# Mutating a minibinder against Vibrio Crl

How can a small helical protein cover exposed hydrophobic side chains while also satisfying the charges and backbone groups around them? That is the problem posed by this site on the sigma factor-binding protein Crl from Vibrio, where leucine, phenylalanine and proline lie among acidic and basic residues.

The target sequence is: MLGKQPTYHRMIAKLKAIGPYLRESECKPNLYLFDCLSVCVDDKKSPECREFWGWWMELEKQDEAPTCIAHFHYGKYNASGAWVDEKLPAAATEEVKRTQSVFQTKLQTQLSEQFALEFELHENSEAVA

The 63-residue starting binder is: MLSEKEVLEILEKIFKDNPDLLERAKNAVEFAFENPEEGADYSFANYIFELARKIKEEEKKRQ

In silico complex, binder last:
């Protein structure tokens, strides 16, 4: 089925169903953005000012192949609501990677089952083993 | 145990000045109540539930 491509709306609906990872307002056709706030940076601050170690990811659906390429980034969700690429401290690394692994498994399953799309991790997104 | 409505009410109070975190927290709570097993694997939801519990306990102490 060469003309069987998911519409943007159907793609968004299924990606949202994975969990509260999708940043829908930042998505556009063939580029879907996700993130995860995994570990609080400093719980001595007021809750509304707290920051989180985690990850964010760009998922690019390819035009010429039934493949999505995922680019994971790691860092801090700061008090201004922006992701800053930053080396994870040792204390946060295990939990951030765990949350990434949980999400990646769900994403791969959803892409394969709902859209027959292959998942490919970008070289620079390689998870720590 | 706090209900979903009780948690959401607490979140509205503590995150009123950070609408992005408020929205993220509400989505996490709603997801976790709708999908209990999957919610247990979502770190942010667990963080939010613990925060709400602590805030509720602090409110009781002041009364």
């Amino acid at each position: 089925m060469l003309g069987k491509q998911p519409t943007y709306h159907r793609m968004i609906a299924k990606l949202k169903a994975i969990g509260p990872y999708l940043r829908e307002s930042e998505c556009k056709p063939n580029l879907y953005l996700f993130d995860c706030l995994s570990v609080c940076v400093d719980d001595k601050k007021s809750p509304e000012c707290r920051e989180f170690w985690g990850w964010w990811m760009e998922l690019e659906k390819q035009d010429e192949a039934p493949t999505c390429i995922a680019h994971f980034h790691y860092g801090k969700y700061n008090a201004s609501g922006a992701w800053v690429d930053e080396k994870l401290p040792a204390a946060a690394t295990e939990e951030v990677k765990r949350t990434q692994s949980v999400f990646q498994t769900k994403l791969q399953t959803q892409l394969s089952e709902q859209f027959a799309l292959e998942f490919e991790l970008h070289e620079n997104s390689e998870a720590v083993a | 145990m706090l209900s979903e409505k009780e948690v959401l009410e607490i979140l509205e109070k503590i995150f009123k000045d950070n609408p992005d975190l408020l929205e993220r927290a509400k989505n996490a709570v709603e997801f976790a109540f709708e999908n209990p097993e999957e919610g247990a694997d979502y770190s942010f939801a667990n963080y939010i539930f613990e925060l709400a519990r602590k805030i509720k306990e602090e409110e009781k102490k002041r009364q």

All structures and outcomes here are computed, not measured: each sequence change is judged by how a structure prediction model rates the interface. Every mutant is made from, and compared with, the best design so far, called the working design. Mutations are always in the binder.

## 1. D41N

Q: What does D41N do in helix 3?

A: It is predicted to be neutral, so the starting sequence remains the working design. Aspartate and asparagine alike hydrogen-bond to target R98 through the binder's backbone, which probably explains why the side chain's charge matters little.

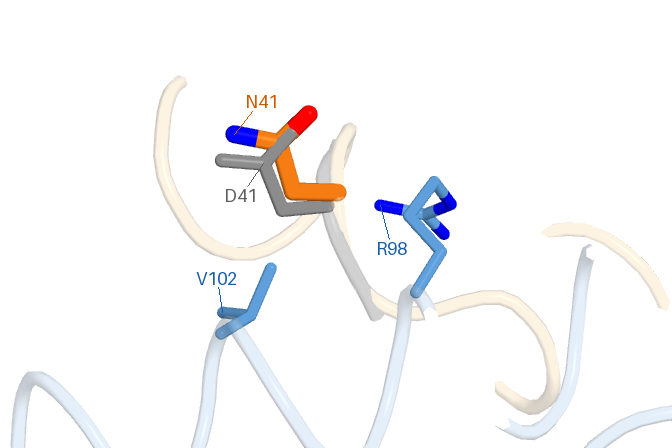
D41N near target R98 and V102, with the old side chain gray, the new one orange and target residues blue. Dashes in these pictures mark polar contacts in a single prediction; the text counts only contacts that most of the models share.

## 2. F15M/R24Y/L51F

Q: How does F15M/R24Y/L51F, spread over helices 1, 2 and 4, fare?

A: It ranks far worse and is dropped. Binder F15 lay against target P47 and E48, whereas methionine finds no lasting contact. Tyrosine at 24 hydrogen-bonds to target D35 but gives up arginine's salt bridge to it and the hydrogen bond to target Y77. Binder F51 keeps target P47 and adds R50. The losses at 15 and 24 are plausible causes, though neither is isolated.

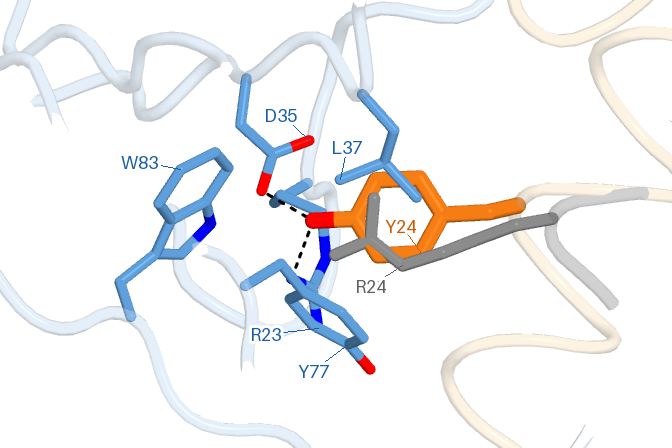
R24Y among target R23, D35, L37, Y77 and W83.

## 3. N27T/F31R/F44H

Q: What follows from N27T/F31R/F44H, in helices 2 and 4?

A: The predicted loss is large, and the mutant is discarded. It cannot be placed reliably on the target, so its contacts are unknown. Previously, binder N27 grazed target P20, F31 covered target G19 and P20, and F44 rested on target L37 and F52. Putting more polar groups on these nonpolar patches may be costly, but no single mutation can be blamed.

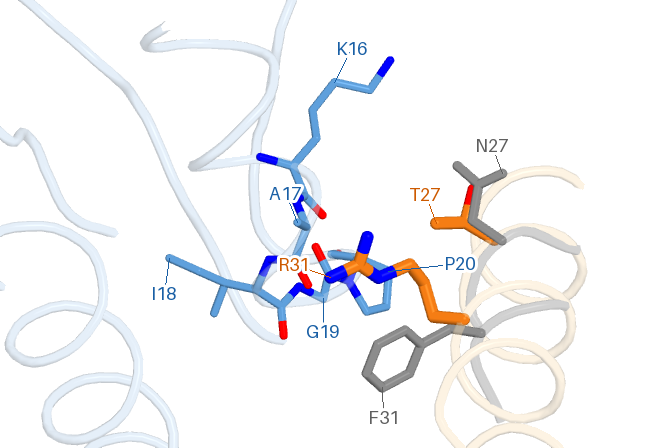
F31R and N27T near target A17, I18, G19 and P20, with the mutant laid onto the earlier design's pose.

## 4. N18R/D41N/Y42F

Q: What happens with N18R/D41N/Y42F, which alters two loops and helix 3?

A: Predicted binding is stronger, and this becomes the working design. Binder N18 hydrogen-bonded to the backbone of target E48. Arginine extends that bonding to the backbone of target R50, N78 and A79, and packs against E48 and A79. Binder N41 and F42 keep their predecessors' contacts, with target R98 and with target P20 and Y21 respectively, while binder D20 loses its bond to target Y77. Since D41N alone was neutral, arginine's reach is an attractive explanation, but Y42F may contribute.

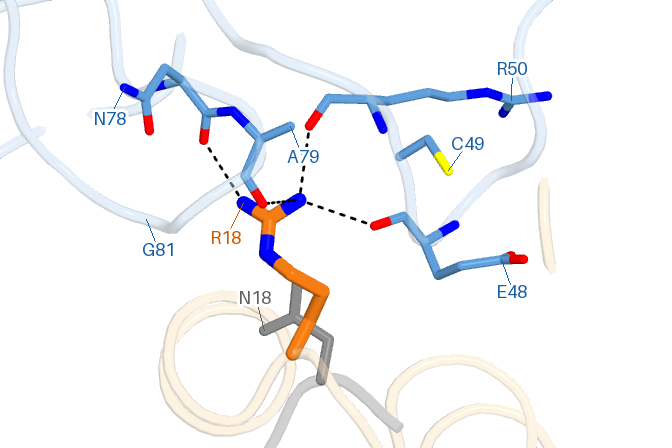
N18R beside target E48, R50, N78 and A79.

## 5. F44W

Q: How does F44W, a larger ring in helix 4, perform?

A: It is predicted to be highly damaging and is not kept. Tryptophan sits on target L37 and F52 as phenylalanine did, but binder N41 and S43 lose their hydrogen bonds to target R98, and S43 stops packing against target S38. The extra bulk seems to displace its neighbors, and new contacts with target Y77 do not compensate.

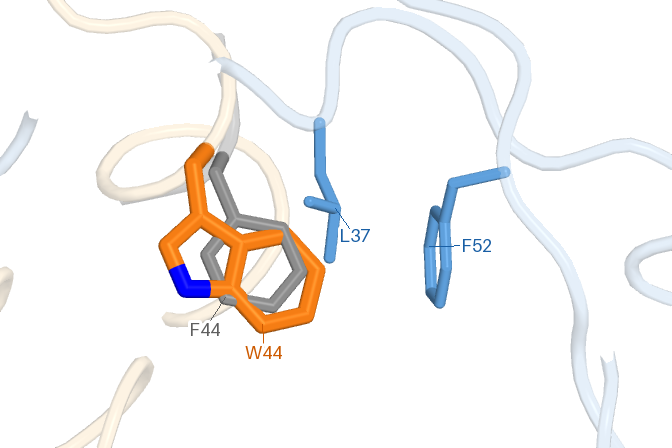
F44W against target L37 and F52.

## 6. R24E

Q: What does the charge reversal R24E do in helix 2?

A: Predicted binding is much weaker, so arginine stays. It forms a salt bridge with target D35 and leans on target L37 and R23, despite sharing R23's charge. The mutant has no dependable pose, but glutamate would presumably turn attraction to D35 into repulsion.

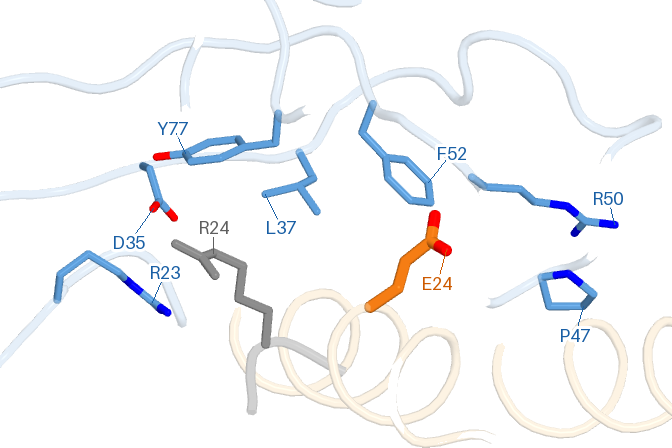
R24E near target R23, D35, L37 and Y77, with the mutant laid onto the earlier design's pose.

## 7. N41Y

Q: What is the effect of N41Y in helix 3?

A: It is predicted to be tolerated, without a gain, and asparagine is retained. Although contacts shift around binder R18, D20 and L21, the backbone bond to target R98 persists. Acid, amide and aromatic side chains perform alike here, as expected of a main-chain contact.

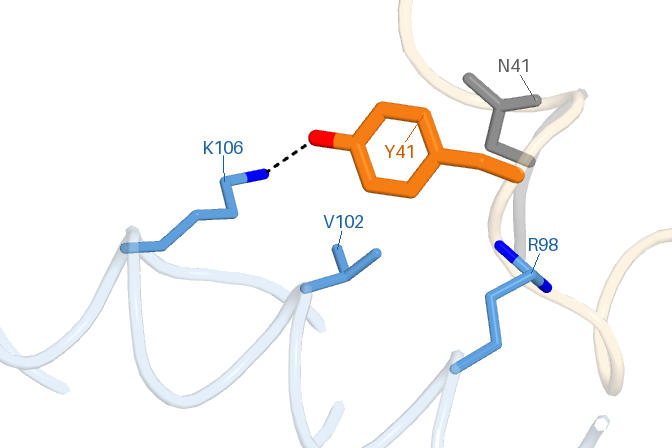
N41Y near target R98, V102 and K106.

## 8. R18K

Q: How does R18K, which keeps the loop's positive charge, rank?

A: It ranks far worse and is set aside. Lysine still bonds to the backbone of target E48 and A79 but misses R50 and N78, and its packing moves to target S80 and G81. Binder F15 also loses target P47. Charge alone appears insufficient: arginine's flat guanidinium group, with its spread of hydrogen-bond donors, probably fits this backbone better.

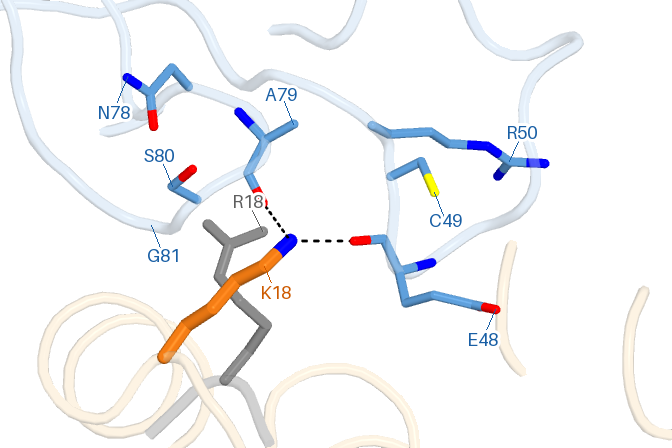
R18K near target E48, R50, N78, A79, S80 and G81.

## 9. Y47E

Q: What comes of Y47E in helix 4?

A: The result is a predicted loss, so tyrosine remains. Its ring packs against target C40 and F52, and it hydrogen-bonds to target R50. Glutamate only brushes target V39, C40 and F52 and forms no salt bridge with R50, so it likely surrenders useful packing for little return.

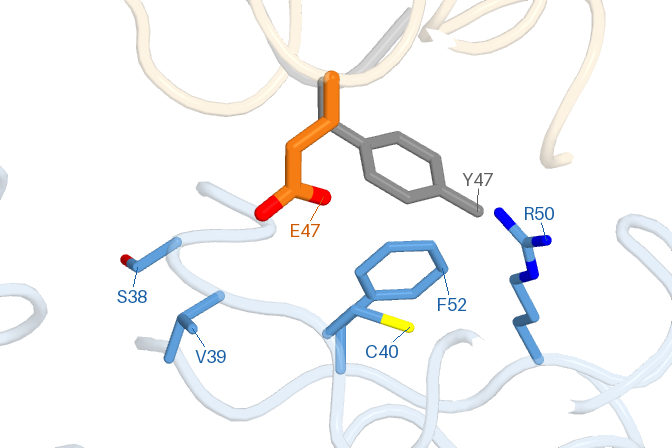
Y47E near target V39, C40, R50 and F52.

## 10. G39A

Q: What does the added methyl group of G39A do in helix 3?

A: It is predicted to be beneficial and joins the working design. Neither residue makes steady contact with the target. Elsewhere, binder D20 and L21 engage target Y77, while binder R18 releases target R50 and N78 and L21 leaves target F52. The same shifts accompanied Y47E, so they do not explain the gain. Alanine favors helices more than glycine does and may steady this one.

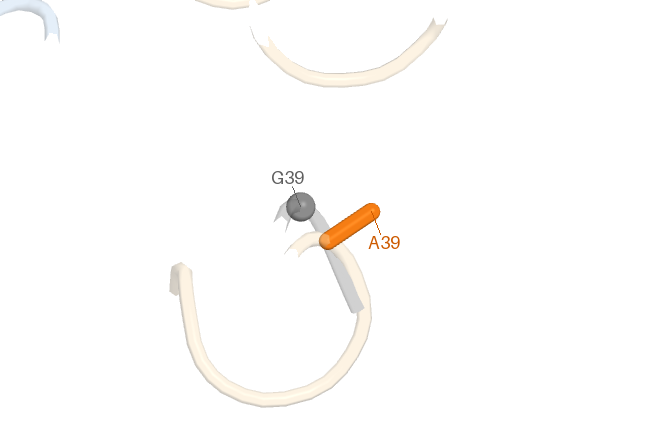
G39A, with no target residue close enough to be drawn.

## 11. R53Q

Q: What happens when R53Q removes a charge from helix 4?

A: The ranking hardly moves, and the mutation is not adopted. Neither side chain holds a target contact, which probably accounts for the indifference. Binder A28 newly touches target P20, without evident benefit.

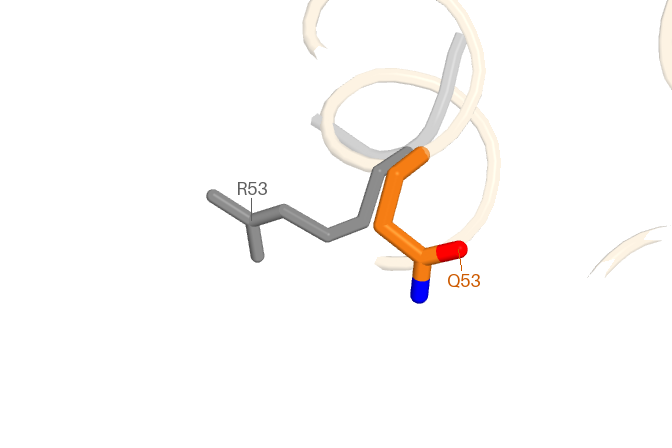
R53Q, with no target residue near enough to show.

## 12. F15Y

Q: How does F15Y, which adds a hydroxyl in helix 1, fare?

A: It brings a predicted gain and is carried forward. Phenylalanine contacted target P47 and E48, while tyrosine rests on E48 alone. Binder L21 now packs against target E48, A28 against target P20, and F31 against target A17, although some contacts lapse, including binder S43's bond to target R98. No hydrogen bond appears for the hydroxyl, so the benefit may come from a subtle reseating of the binder.

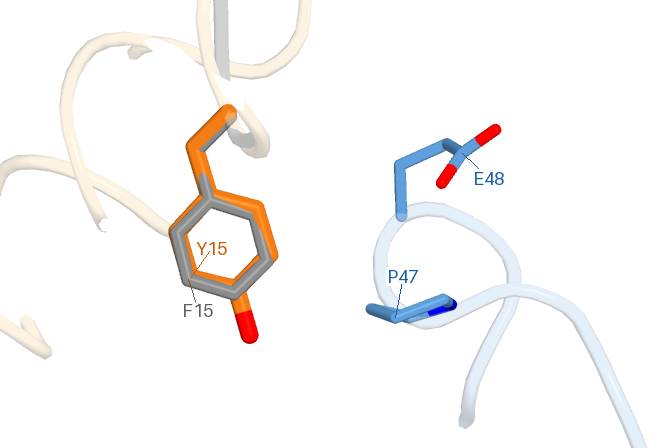
F15Y beside target P47 and E48.

## 13. I14V

Q: What does the shorter side chain of I14V do in helix 1?

A: Predicted binding is essentially unchanged, and isoleucine stays. It only skims target P47 and E48. Valine packs against P47, but binder L21 loses target E48, so these small changes may cancel.

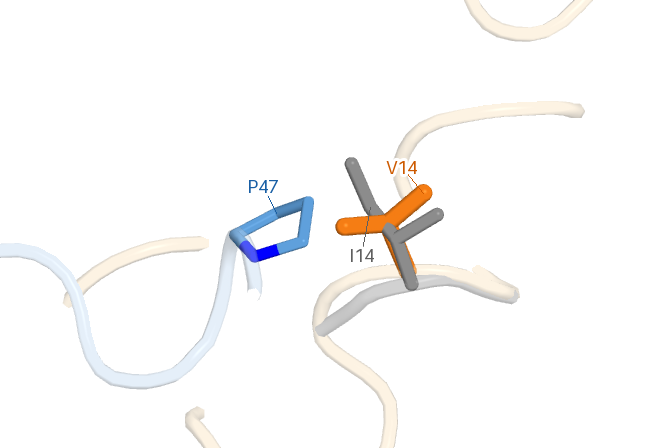
I14V next to target P47.

## 14. F44M

Q: How does F44M, a flexible chain in place of a ring in helix 4, compare?

A: It is predicted to be neutral, leaving the working design as it is. Methionine preserves the packing against target L37 and F52, though binder S43 no longer packs against target E95. Taken with F44W, this suggests that the spot accepts a moderately sized hydrophobic group, aromatic or not.

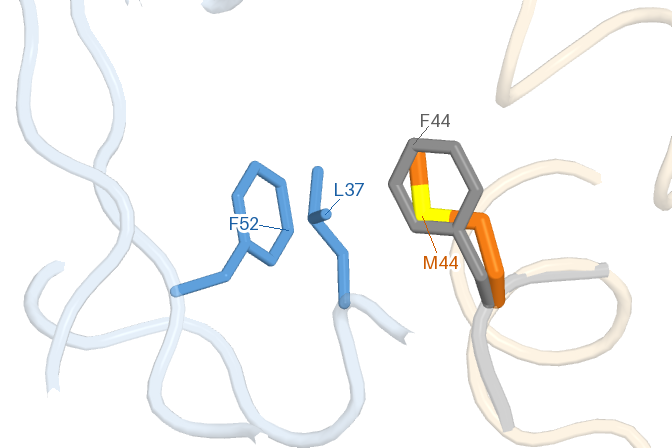
F44M against target L37 and F52.

## 15. I14F

Q: What about I14F, a ring in helix 1?

A: It is predicted to be deleterious and is dropped. Like valine, phenylalanine packs against target P47 and costs binder L21 its contact with target E48. In addition, binder F31 loses target A17 and binder S43 loses its hydrogen bond to target S38. A bulky ring at this edge may nudge the binder out of position.

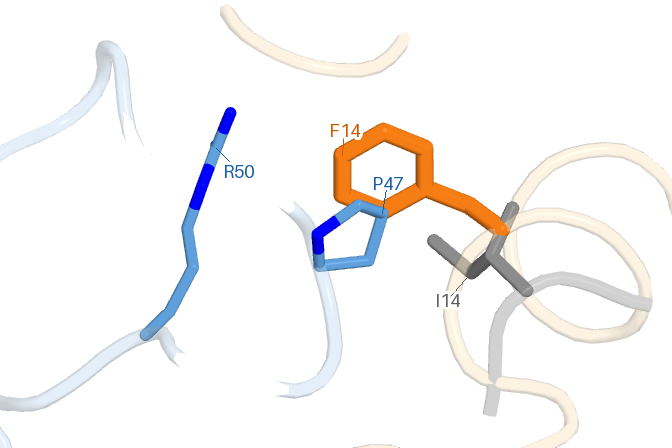
I14F near target P47 and R50.

## 16. R18W/E38Y/F42Q

Q: What results from R18W/E38Y/F42Q, in two loops and helix 3?

A: Predicted binding is far weaker, and none of these mutations is kept. Tryptophan packs against target E48 but lacks arginine's bonds to the backbone of E48 and A79. Binder Y38 trades a salt bridge with target K106 for packing against target P20. Binder Q42 leaves P20 and hydrogen-bonds to target Y21. R18K makes position 18 the leading suspect, but the effects cannot be separated.

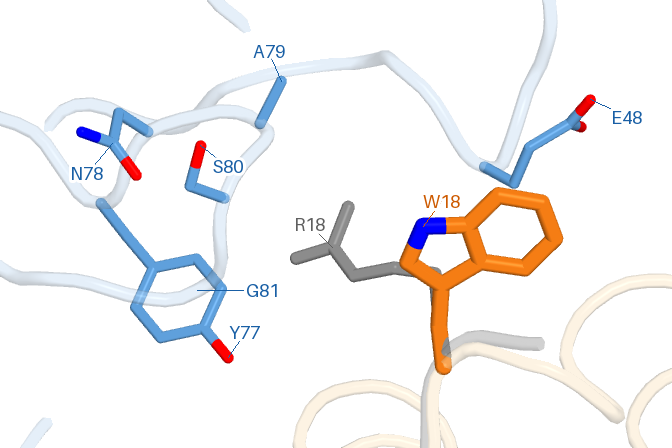
R18W near target E48, Y77, N78, A79 and S80.

## 17. F31T

Q: What is the effect of F31T in helix 2?

A: The mutant ranks about level, so phenylalanine is retained. The ring spans target A17, I18, G19 and P20, whereas threonine covers just G19 and P20. That smaller footprint appears sufficient, even though binder S43 also loses contacts with target S38 and E95.

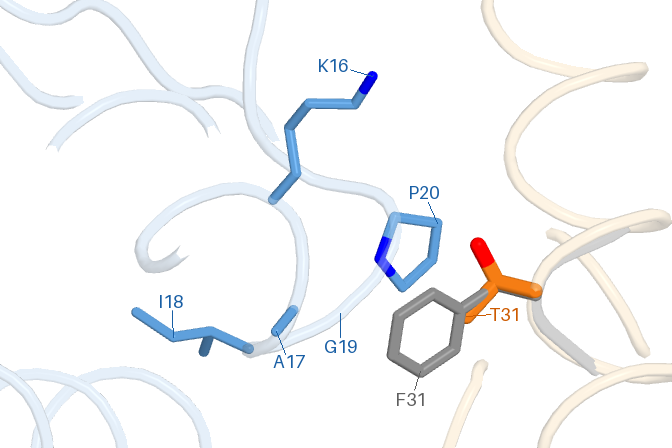
F31T near target A17, I18, G19 and P20.

## 18. E38S

Q: How does E38S, which removes an acid from helix 3, fare?

A: It is predicted to be tolerated but no better, and is not adopted. Glutamate's salt bridge with target K106 gives way to a glancing contact. The ion pair seems to add little, perhaps because water competes for both charges.

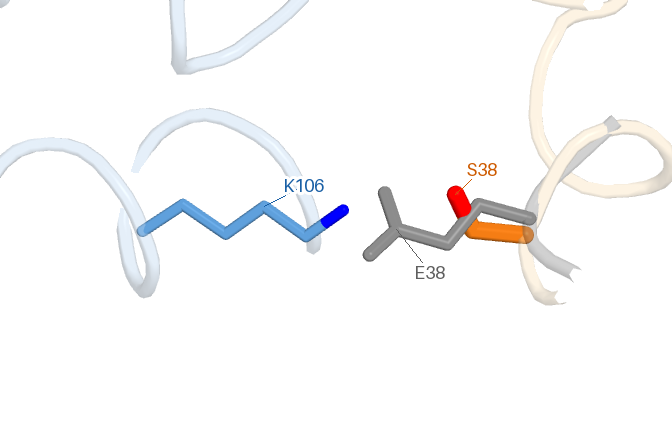
E38S near target K106.

## The final design

The best design carries F15Y/N18R/G39A/D41N/Y42F. It ranks far better than the start and has a confidently predicted interface.

Its sequence is: MLSEKEVLEILEKIYKDRPDLLERAKNAVEFAFENPEEAANFSFANYIFELARKIKEEEKKRQ

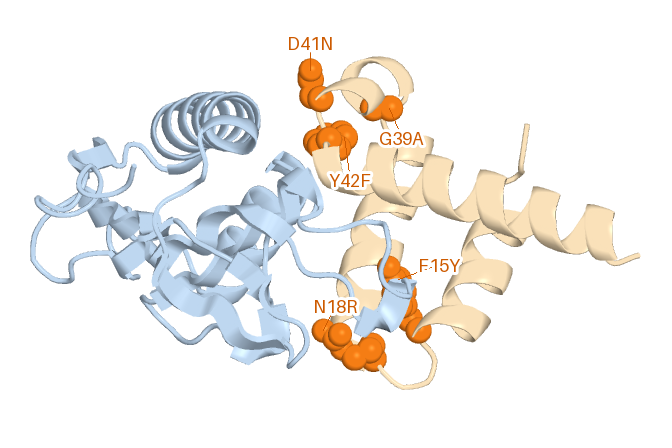
The final complex, with the target pale blue, the binder pale orange and side chains that differ from the start as orange spheres.

## What this target wants from a binder

The predictions favor arginine at binder position 18, bonding to the backbone of target E48 and A79, and at 24, pairing with target D35. They also favor hydrophobic cover for target L37, C40 and F52, supplied by phenylalanine or methionine at binder position 44 and tyrosine at 47, which also bonds to target R50. Tyrosine is preferred at binder position 15, against target E48, and alanine at 39, probably for helix stability.

Binder positions 31, 38, 41 and 53 accept the single substitutions tried, so not every visible contact needs preserving. The predictions argue against lysine at binder position 18, glutamate at 24 or 47, and added bulk such as tryptophan at 44 or phenylalanine at 14.